# Side-chain replacements in a nanobody against a Pontibacter DUF4296 protein

The target, from a DUF4296 domain-containing protein of Pontibacter: MIPQPKMVRILADIHTVEALIEQHVSYPDTALMVFNKEQADILEKHGVKQEEFKATYDYYLNHIAEMDKLYEIVVDTLSVRESKEQAAQGIQPQEQDPAPAGPVPPTVN

The starting binder, a nanobody (VHH): EVQLVESGGGVVQPGRSLRLSCAASGFTIRYNYMSWVRQAPGKGLEWIGDISPLGSTSYNPSLKSLVTISRDDSTNTLYLQMNSLRAEDTAIYYCAKSEYLDRRVFDLWGKGTLVTVSS

Here is the predicted structure of the unmutated complex.
Amino acid sequence: MIPQPKMVRILADIHTVEALIEQHVSYPDTALMVFNKEQADILEKHGVKQEEFKATYDYYLNHIAEMDKLYEIVVDTLSVRESKEQAAQGIQPQEQDPAPAGPVPPTVN
Amino acid sequence: EVQLVESGGGVVQPGRSLRLSCAASGFTIRYNYMSWVRQAPGKGLEWIGDISPLGSTSYNPSLKSLVTISRDDSTNTLYLQMNSLRAEDTAIYYCAKSEYLDRRVFDLWGKGTLVTVSS
Repeated sequence: MIPQPKMVRILADIHTVEALIEQHVSYPDTALMVFNKEQADILEKHGVKQEEFKATYDYYLNHIAEMDKLYEIVVDTLSVRESKEQAAQGIQPQEQDPAPAGPVPPTVN
Repeated sequence: EVQLVESGGGVVQPGRSLRLSCAASGFTIRYNYMSWVRQAPGKGLEWIGDISPLGSTSYNPSLKSLVTISRDDSTNTLYLQMNSLRAEDTAIYYCAKSEYLDRRVFDLWGKGTLVTVSS
């Protein structure tokens, strides 16, 4: 069993990579190959084997109250990461042209 | 018991829309990659797309403009919205659960629901 603090870090890393791939890789077969490689690299970085990660994930799948608590922490971790990334936006001002895909103010017709 | 049950298939005219449902029991779909896969008569399996534990979707590029995957965590149900249906969309549609976070390996399949696009 992977300890919960490490499990949070692994899952947060995995979902961070998932989001980055979704934003930058449009072809699903390529995105899948990159995701699988990045996931393996994340597990190696944390010193855990795939079998160990799968066993721990399966435990949480069978103990949903614990999984809910785990993912609350994961979501909080991801929110902190996103806030830090937004604070760094001033360092990368050309993220989008002024005609962006971002939110458009409501227009009353 | 752990199972997936698809519903919403049937005969539909070309150009129409259809929403398929996949009810899951015995496990929580929220924490799994869930996929839609179809098989046309005499053809192999074609992956349509998936949805991640955090709600991110990915689609087969050839179908991306025609389909939308969603889920309702409160009813433990996966959905496939299909628009502008064509005769070539006639197939058995399956929902599938990925093994843990391995998006290529499915360890649970539904029985499938048949969609026939015919005038």

The site was largely helical. It combined nonpolar and aromatic target residues, including I14, L32, F35, F53, Y57, M67 and Y71, with the acidic E18, E22 and D68. All three CDR loops of the binder reached it, and framework residues W47 and P61 rested on target P28. Numbering is sequential along each chain and follows no antibody scheme.

Each variant was made from the best design so far, the incumbent, and compared with it. All structures and binding effects were model predictions, so experiments might show something different.

## R103K

Binder R103, in CDR3, lay against target L32 and F35. All told, the R103K variant was predicted to bind about as strongly as the starting design, which remained the incumbent.

Lysine kept the F35 contact, left L32 and formed a salt bridge with target E18. Among other changes, binder S52 lost its hydrogen bond to E18, while binder D102 gained one to target N36. The gains and losses may have cancelled.

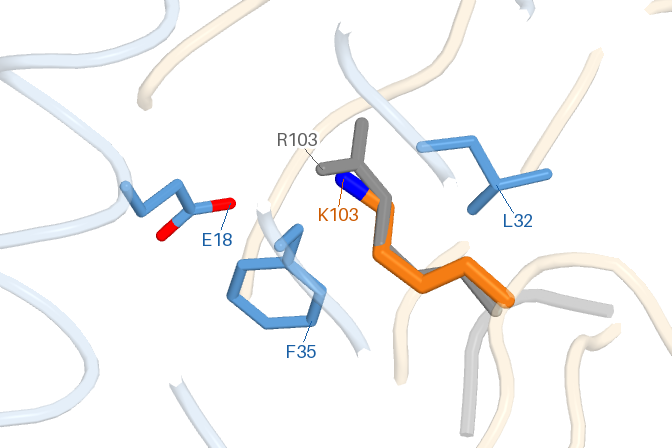
R103K beside target E18, L32 and F35, with the old side chain gray, the new one orange and target residues blue. Throughout, dashed lines are the polar contacts of just the one model drawn; the description keeps to bonds found in a majority of the models.

## T28L

In CDR1, binder T28 touched target I64. Given T28L, the binder was expected to bind much as before, and the replacement was not kept.

Leucine met the same residue and no other, so its extra nonpolar surface apparently found little use.

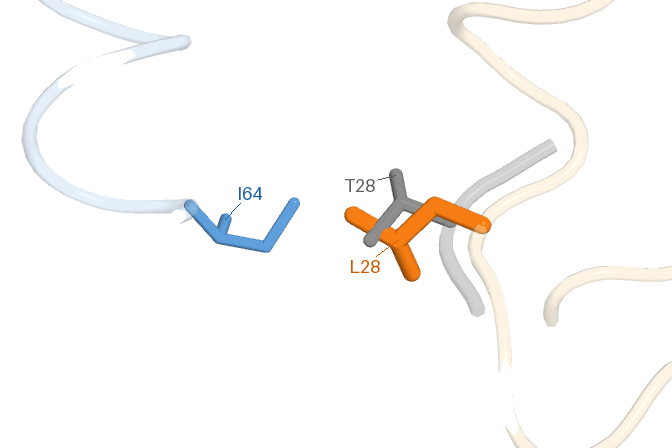
T28L beside target I64.

## Y100F

Binder Y100, in CDR3, lay against target K54, Y57 and D58. In the Y100F variant, the modelled interaction was strengthened, and this design became the incumbent.

The pose shifted, and the ring exchanged target D58 for F53. Binder L101 traded target Y57 for Q50, and binder R103 gained a salt bridge with target E18. Removing the hydroxyl probably let the ring settle into less polar surroundings.

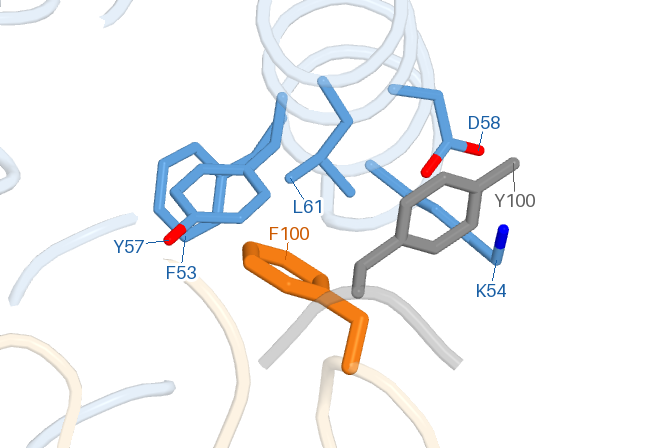
Y100F with target F53, K54, Y57, D58 and L61.

## L54T

Binder L54, in CDR2, rested on target H15 and Y71. Predicted affinity after L54T was reduced, so leucine stayed.

Threonine retained H15 but lost Y71, and the binder shifted. The shorter, more polar side chain seemed unable to span both rings.

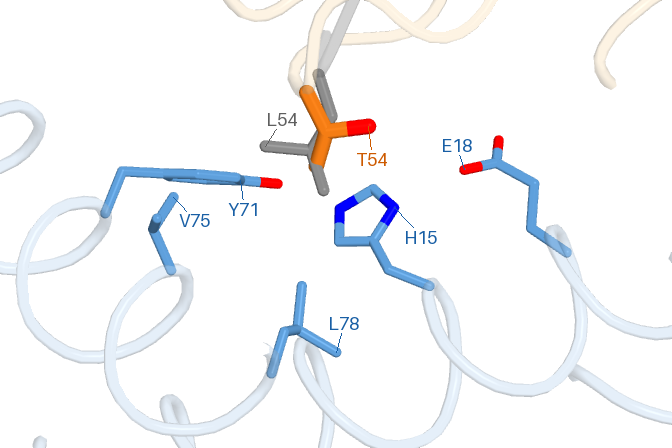
L54T with target H15, E18, Y71, V75 and L78.

## R104V

Binder R104, in CDR3, contacted target L32. With R104V, computed affinity fell below that of the incumbent, and the variant was set aside.

Valine still touched L32, but the pose moved. Binder R103 lost its salt bridge with target E18, while binder S58 and D102 gained hydrogen bonds to target E22 and N36, respectively. These mixed changes gave no clear cause, although arginine's length or charge may have mattered.

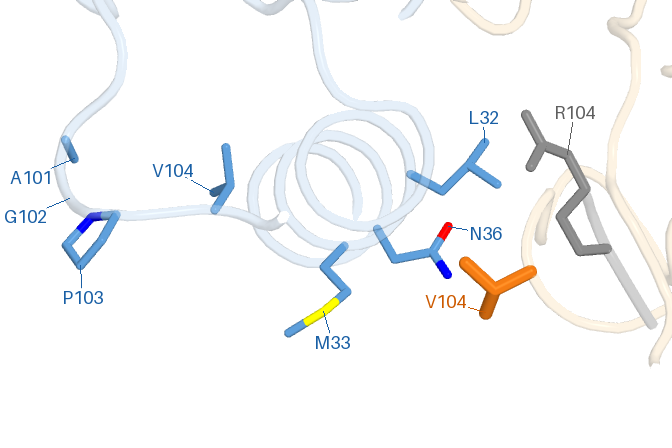
R104V with target L32, M33, N36 and the target segment from A101 to V104.

## R30K

Binder R30, in CDR1, had no lasting contact with the target. Overall, the R30K variant bound about the same in the model, and arginine was retained.

Lysine found no steady partner either. Exchanging one positive side chain for another apparently mattered little here.

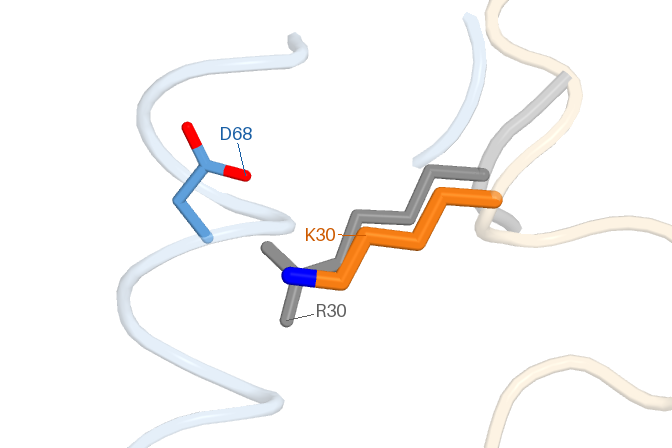
R30K with target D68.

## Y31L

Binder Y31, in CDR1, lay against target M67 and Y71, hydrogen-bonded to target D68, and made a backbone hydrogen bond with target Y57. Given Y31L, the binder was predicted to bind far worse, and the incumbent stood.

The variant could not be placed reliably on the target, so its contacts were unknown. Leucine has neither a ring nor a hydroxyl, and either loss could have contributed.

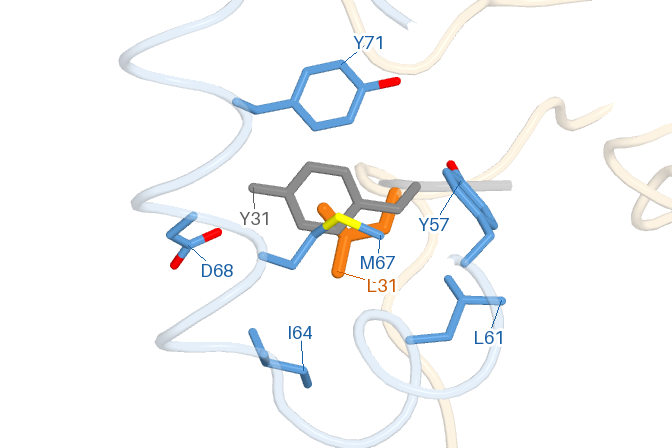
Y31L with target Y57, M67, D68, Y71 and their neighbours.

## Y33K

Binder Y33, also in CDR1, leaned on target E18 and hydrogen-bonded to it. In the Y33K variant, the computed interaction was greatly weakened, and the replacement was dropped.

Lysine formed a salt bridge with E18 in a shifted pose, and binder E99 formed another with target K54. Binder R103, however, lost both E18 and target F35. The new charge pairs apparently could not substitute for the broad packing surface of an aromatic ring.

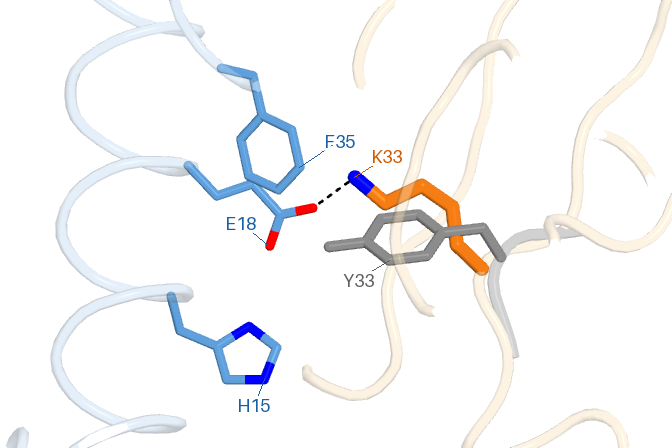
Y33K with target H15, E18 and F35.

## Y31W

This replacement put a larger ring in place of binder Y31, which contacted target Y57, M67, D68 and Y71. Predicted affinity after Y31W was sharply reduced, and tyrosine stayed.

Tryptophan preserved the backbone bond with Y57 and touched M67, D68 and Y71, but made no hydrogen bond to D68. Aromatic character alone therefore seemed insufficient, and a hydroxyl placed toward the carboxylate probably mattered.

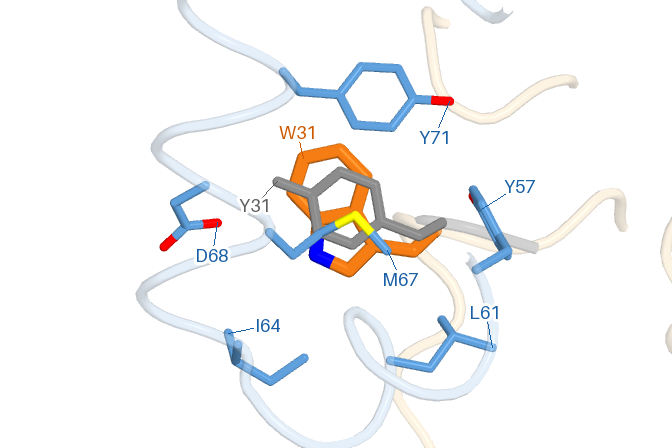
Y31W among target residues including Y57, M67, D68 and Y71.

## R104F

Here an aromatic ring replaced binder R104, which lay on target L32. With R104F, modelled affinity dropped far below that of the incumbent, which was retained.

Phenylalanine kept the L32 contact, and binder S58 gained a hydrogen bond to target E22, so the contacts did not explain the loss. Together with R104V, the result suggested that arginine supplied something beyond nonpolar packing, perhaps charge or hydrogen bonding.

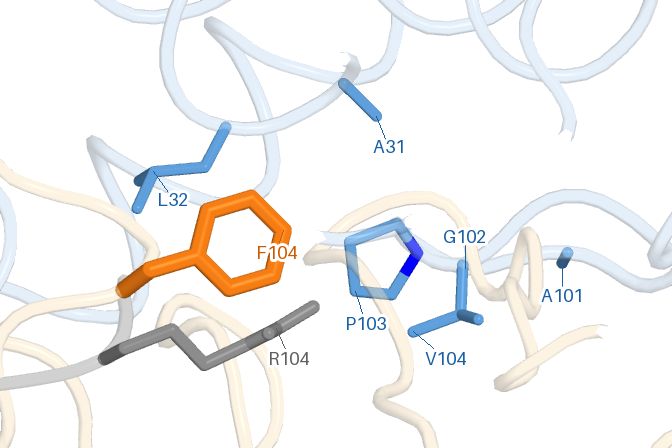
R104F with target A31, L32 and the target segment from A101 to V104.

## F106P

Binder F106, late in CDR3, made no persistent contact with the target. All told, the F106P variant was predicted to bind more strongly, and Y100F/F106P became the incumbent.

Proline had no persistent contact either, but the pose shifted. Because proline restricts the backbone, it may have favored a loop shape that presented other CDR3 residues better, although no direct contact established this.

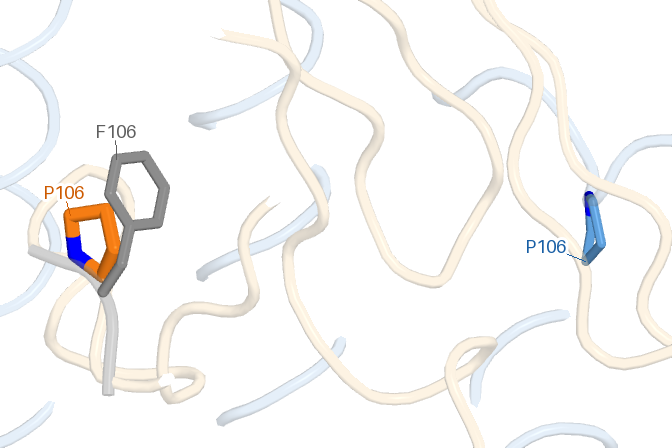
Binder replacement F106P with the target's own P106.

## F100D

In the incumbent, binder F100 sat among target L11, I14, H15, F53 and Y57. Given F100D, the binder was expected to bind far worse, so phenylalanine was carried forward.

Aspartate kept only Y57 and lay near the like charge of target D58. The pose moved, and binder L101 lost its packing against target Q39 and L43. Vacating a largely nonpolar pocket and adding repulsion probably outweighed a new salt bridge between binder E99 and target K54.

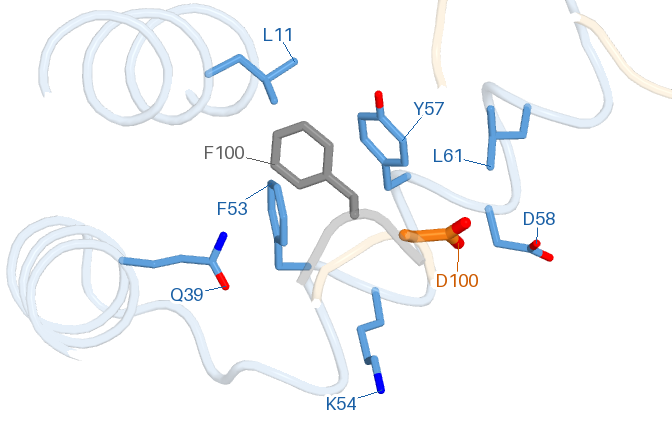
F100D with target L11, F53, K54, Y57, D58 and other nearby residues.

## Y31K

Binder Y31 now touched target I64 as well as M67 and Y71, and retained its bonds with target Y57 and D68. In the Y31K variant, the predicted interaction was much weaker, and the incumbent was unchanged.

Lysine kept the backbone bond and the M67 and Y71 contacts, but lost I64 and the hydrogen bond to D68. It was binder R30 that formed a salt bridge with D68. A flexible, charged chain seemed a poor substitute for a rigid ring bearing a hydroxyl.

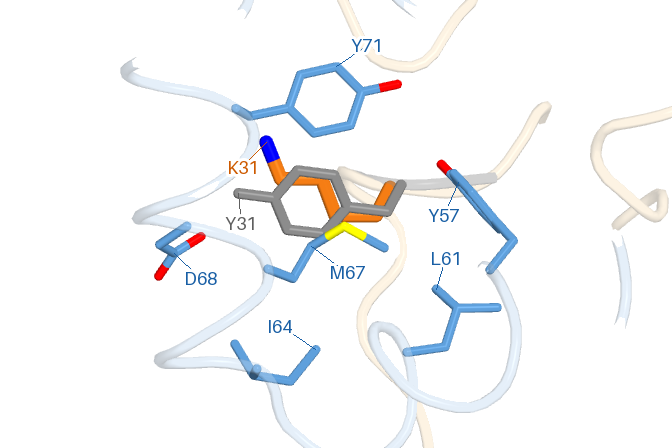
Y31K with target Y57, L61, I64, M67, D68 and Y71.

## Y31M

Methionine put a flexible, uncharged chain in place of binder Y31, whose target partners were Y57, I64, M67, D68 and Y71. Computed affinity after Y31M was greatly reduced, and the variant was discarded.

Methionine held the backbone bond and touched target L61, M67 and Y71. Binder R30 again paired with target D68, while binder T28 lost target I64. As with tryptophan and lysine, position 31 no longer hydrogen-bonded to D68, a plausible shared cause.

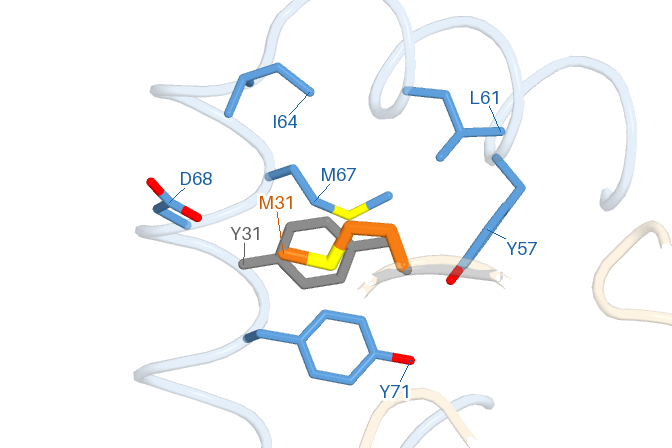
Y31M beside target Y57, L61, I64, M67, D68 and Y71.

## Y33W

This replacement enlarged the ring of binder Y33, which met target E18 through both packing and a hydrogen bond. With Y33W, predicted affinity improved over the incumbent, and the replacement was carried forward.

Tryptophan lay against both E18 and target F35. The hydrogen bond disappeared, as did the salt bridge between binder R103 and E18. Read alongside Y33K, this suggested that broad aromatic packing was worth more here than a polar bond to the glutamate.

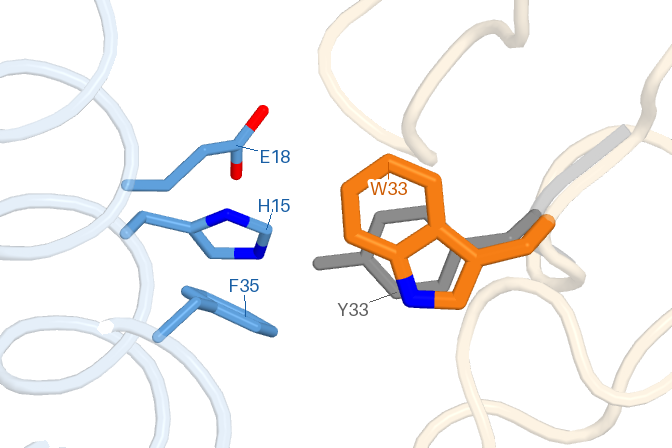
Y33W with target H15, E18 and F35.

## R103L

Binder R103 rested on target L32 and F35, now without a salt bridge. Overall, the R103L variant bound far more weakly in the model, and arginine stayed.

Leucine touched the same residues, and the hydrogen bond to target E22 passed from binder S58 to S56. These contacts did not account for so large a loss. Since lysine had been tolerated in an earlier background, a long, positive side chain may have suited this acidic neighbourhood.

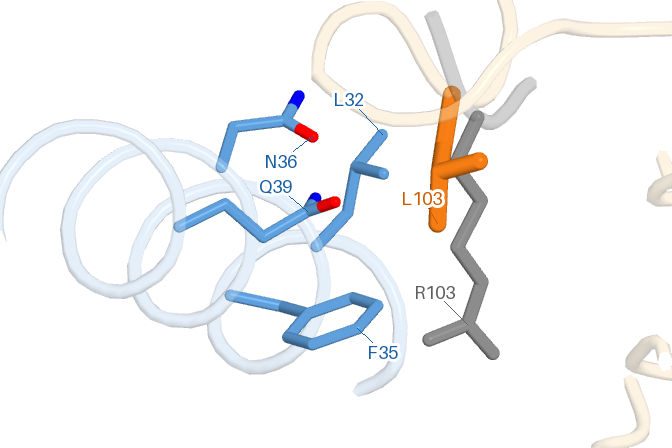
R103L with target L32, F35, N36 and Q39.

## Y33W/Y100F/F106P

The best design overall carried Y33W/Y100F/F106P and was predicted to bind far better than the start, with a confidently modelled interface.

Its sequence: EVQLVESGGGVVQPGRSLRLSCAASGFTIRYNWMSWVRQAPGKGLEWIGDISPLGSTSYNPSLKSLVTISRDDSTNTLYLQMNSLRAEDTAIYYCAKSEFLDRRVPDLWGKGTLVTVSS

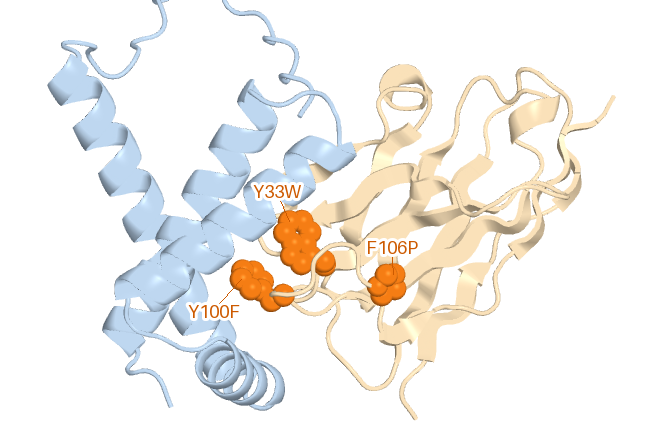
The whole final complex, with the target pale blue, the binder pale orange and the side chains of Y33W/Y100F/F106P as orange spheres.

The predictions favored a distinct aromatic residue at each of three binder positions. Tyrosine at 31 joined packing against target I64, M67 and Y71 with a hydrogen bond to D68. Tryptophan at 33 covered target E18 and F35, and phenylalanine at 100 occupied the pocket of target L11, I14, H15, F53 and Y57.

Around these, the models preferred leucine at 54 across target H15 and Y71, proline at 106, a long positive side chain at 103, and arginine at 104, which in the final complex paired with target D29 and hydrogen-bonded to the backbone of target P28. Binder L101 packed broadly, and binder S52, S58 and D102 bonded to target E18, E22 and K54, respectively, although these positions were not varied.

The predictions argued against replacing Y31, putting lysine at 33, threonine at 54 or aspartate at 100, and exchanging R103 or R104 for a nonpolar residue, even one that touched the same target surface.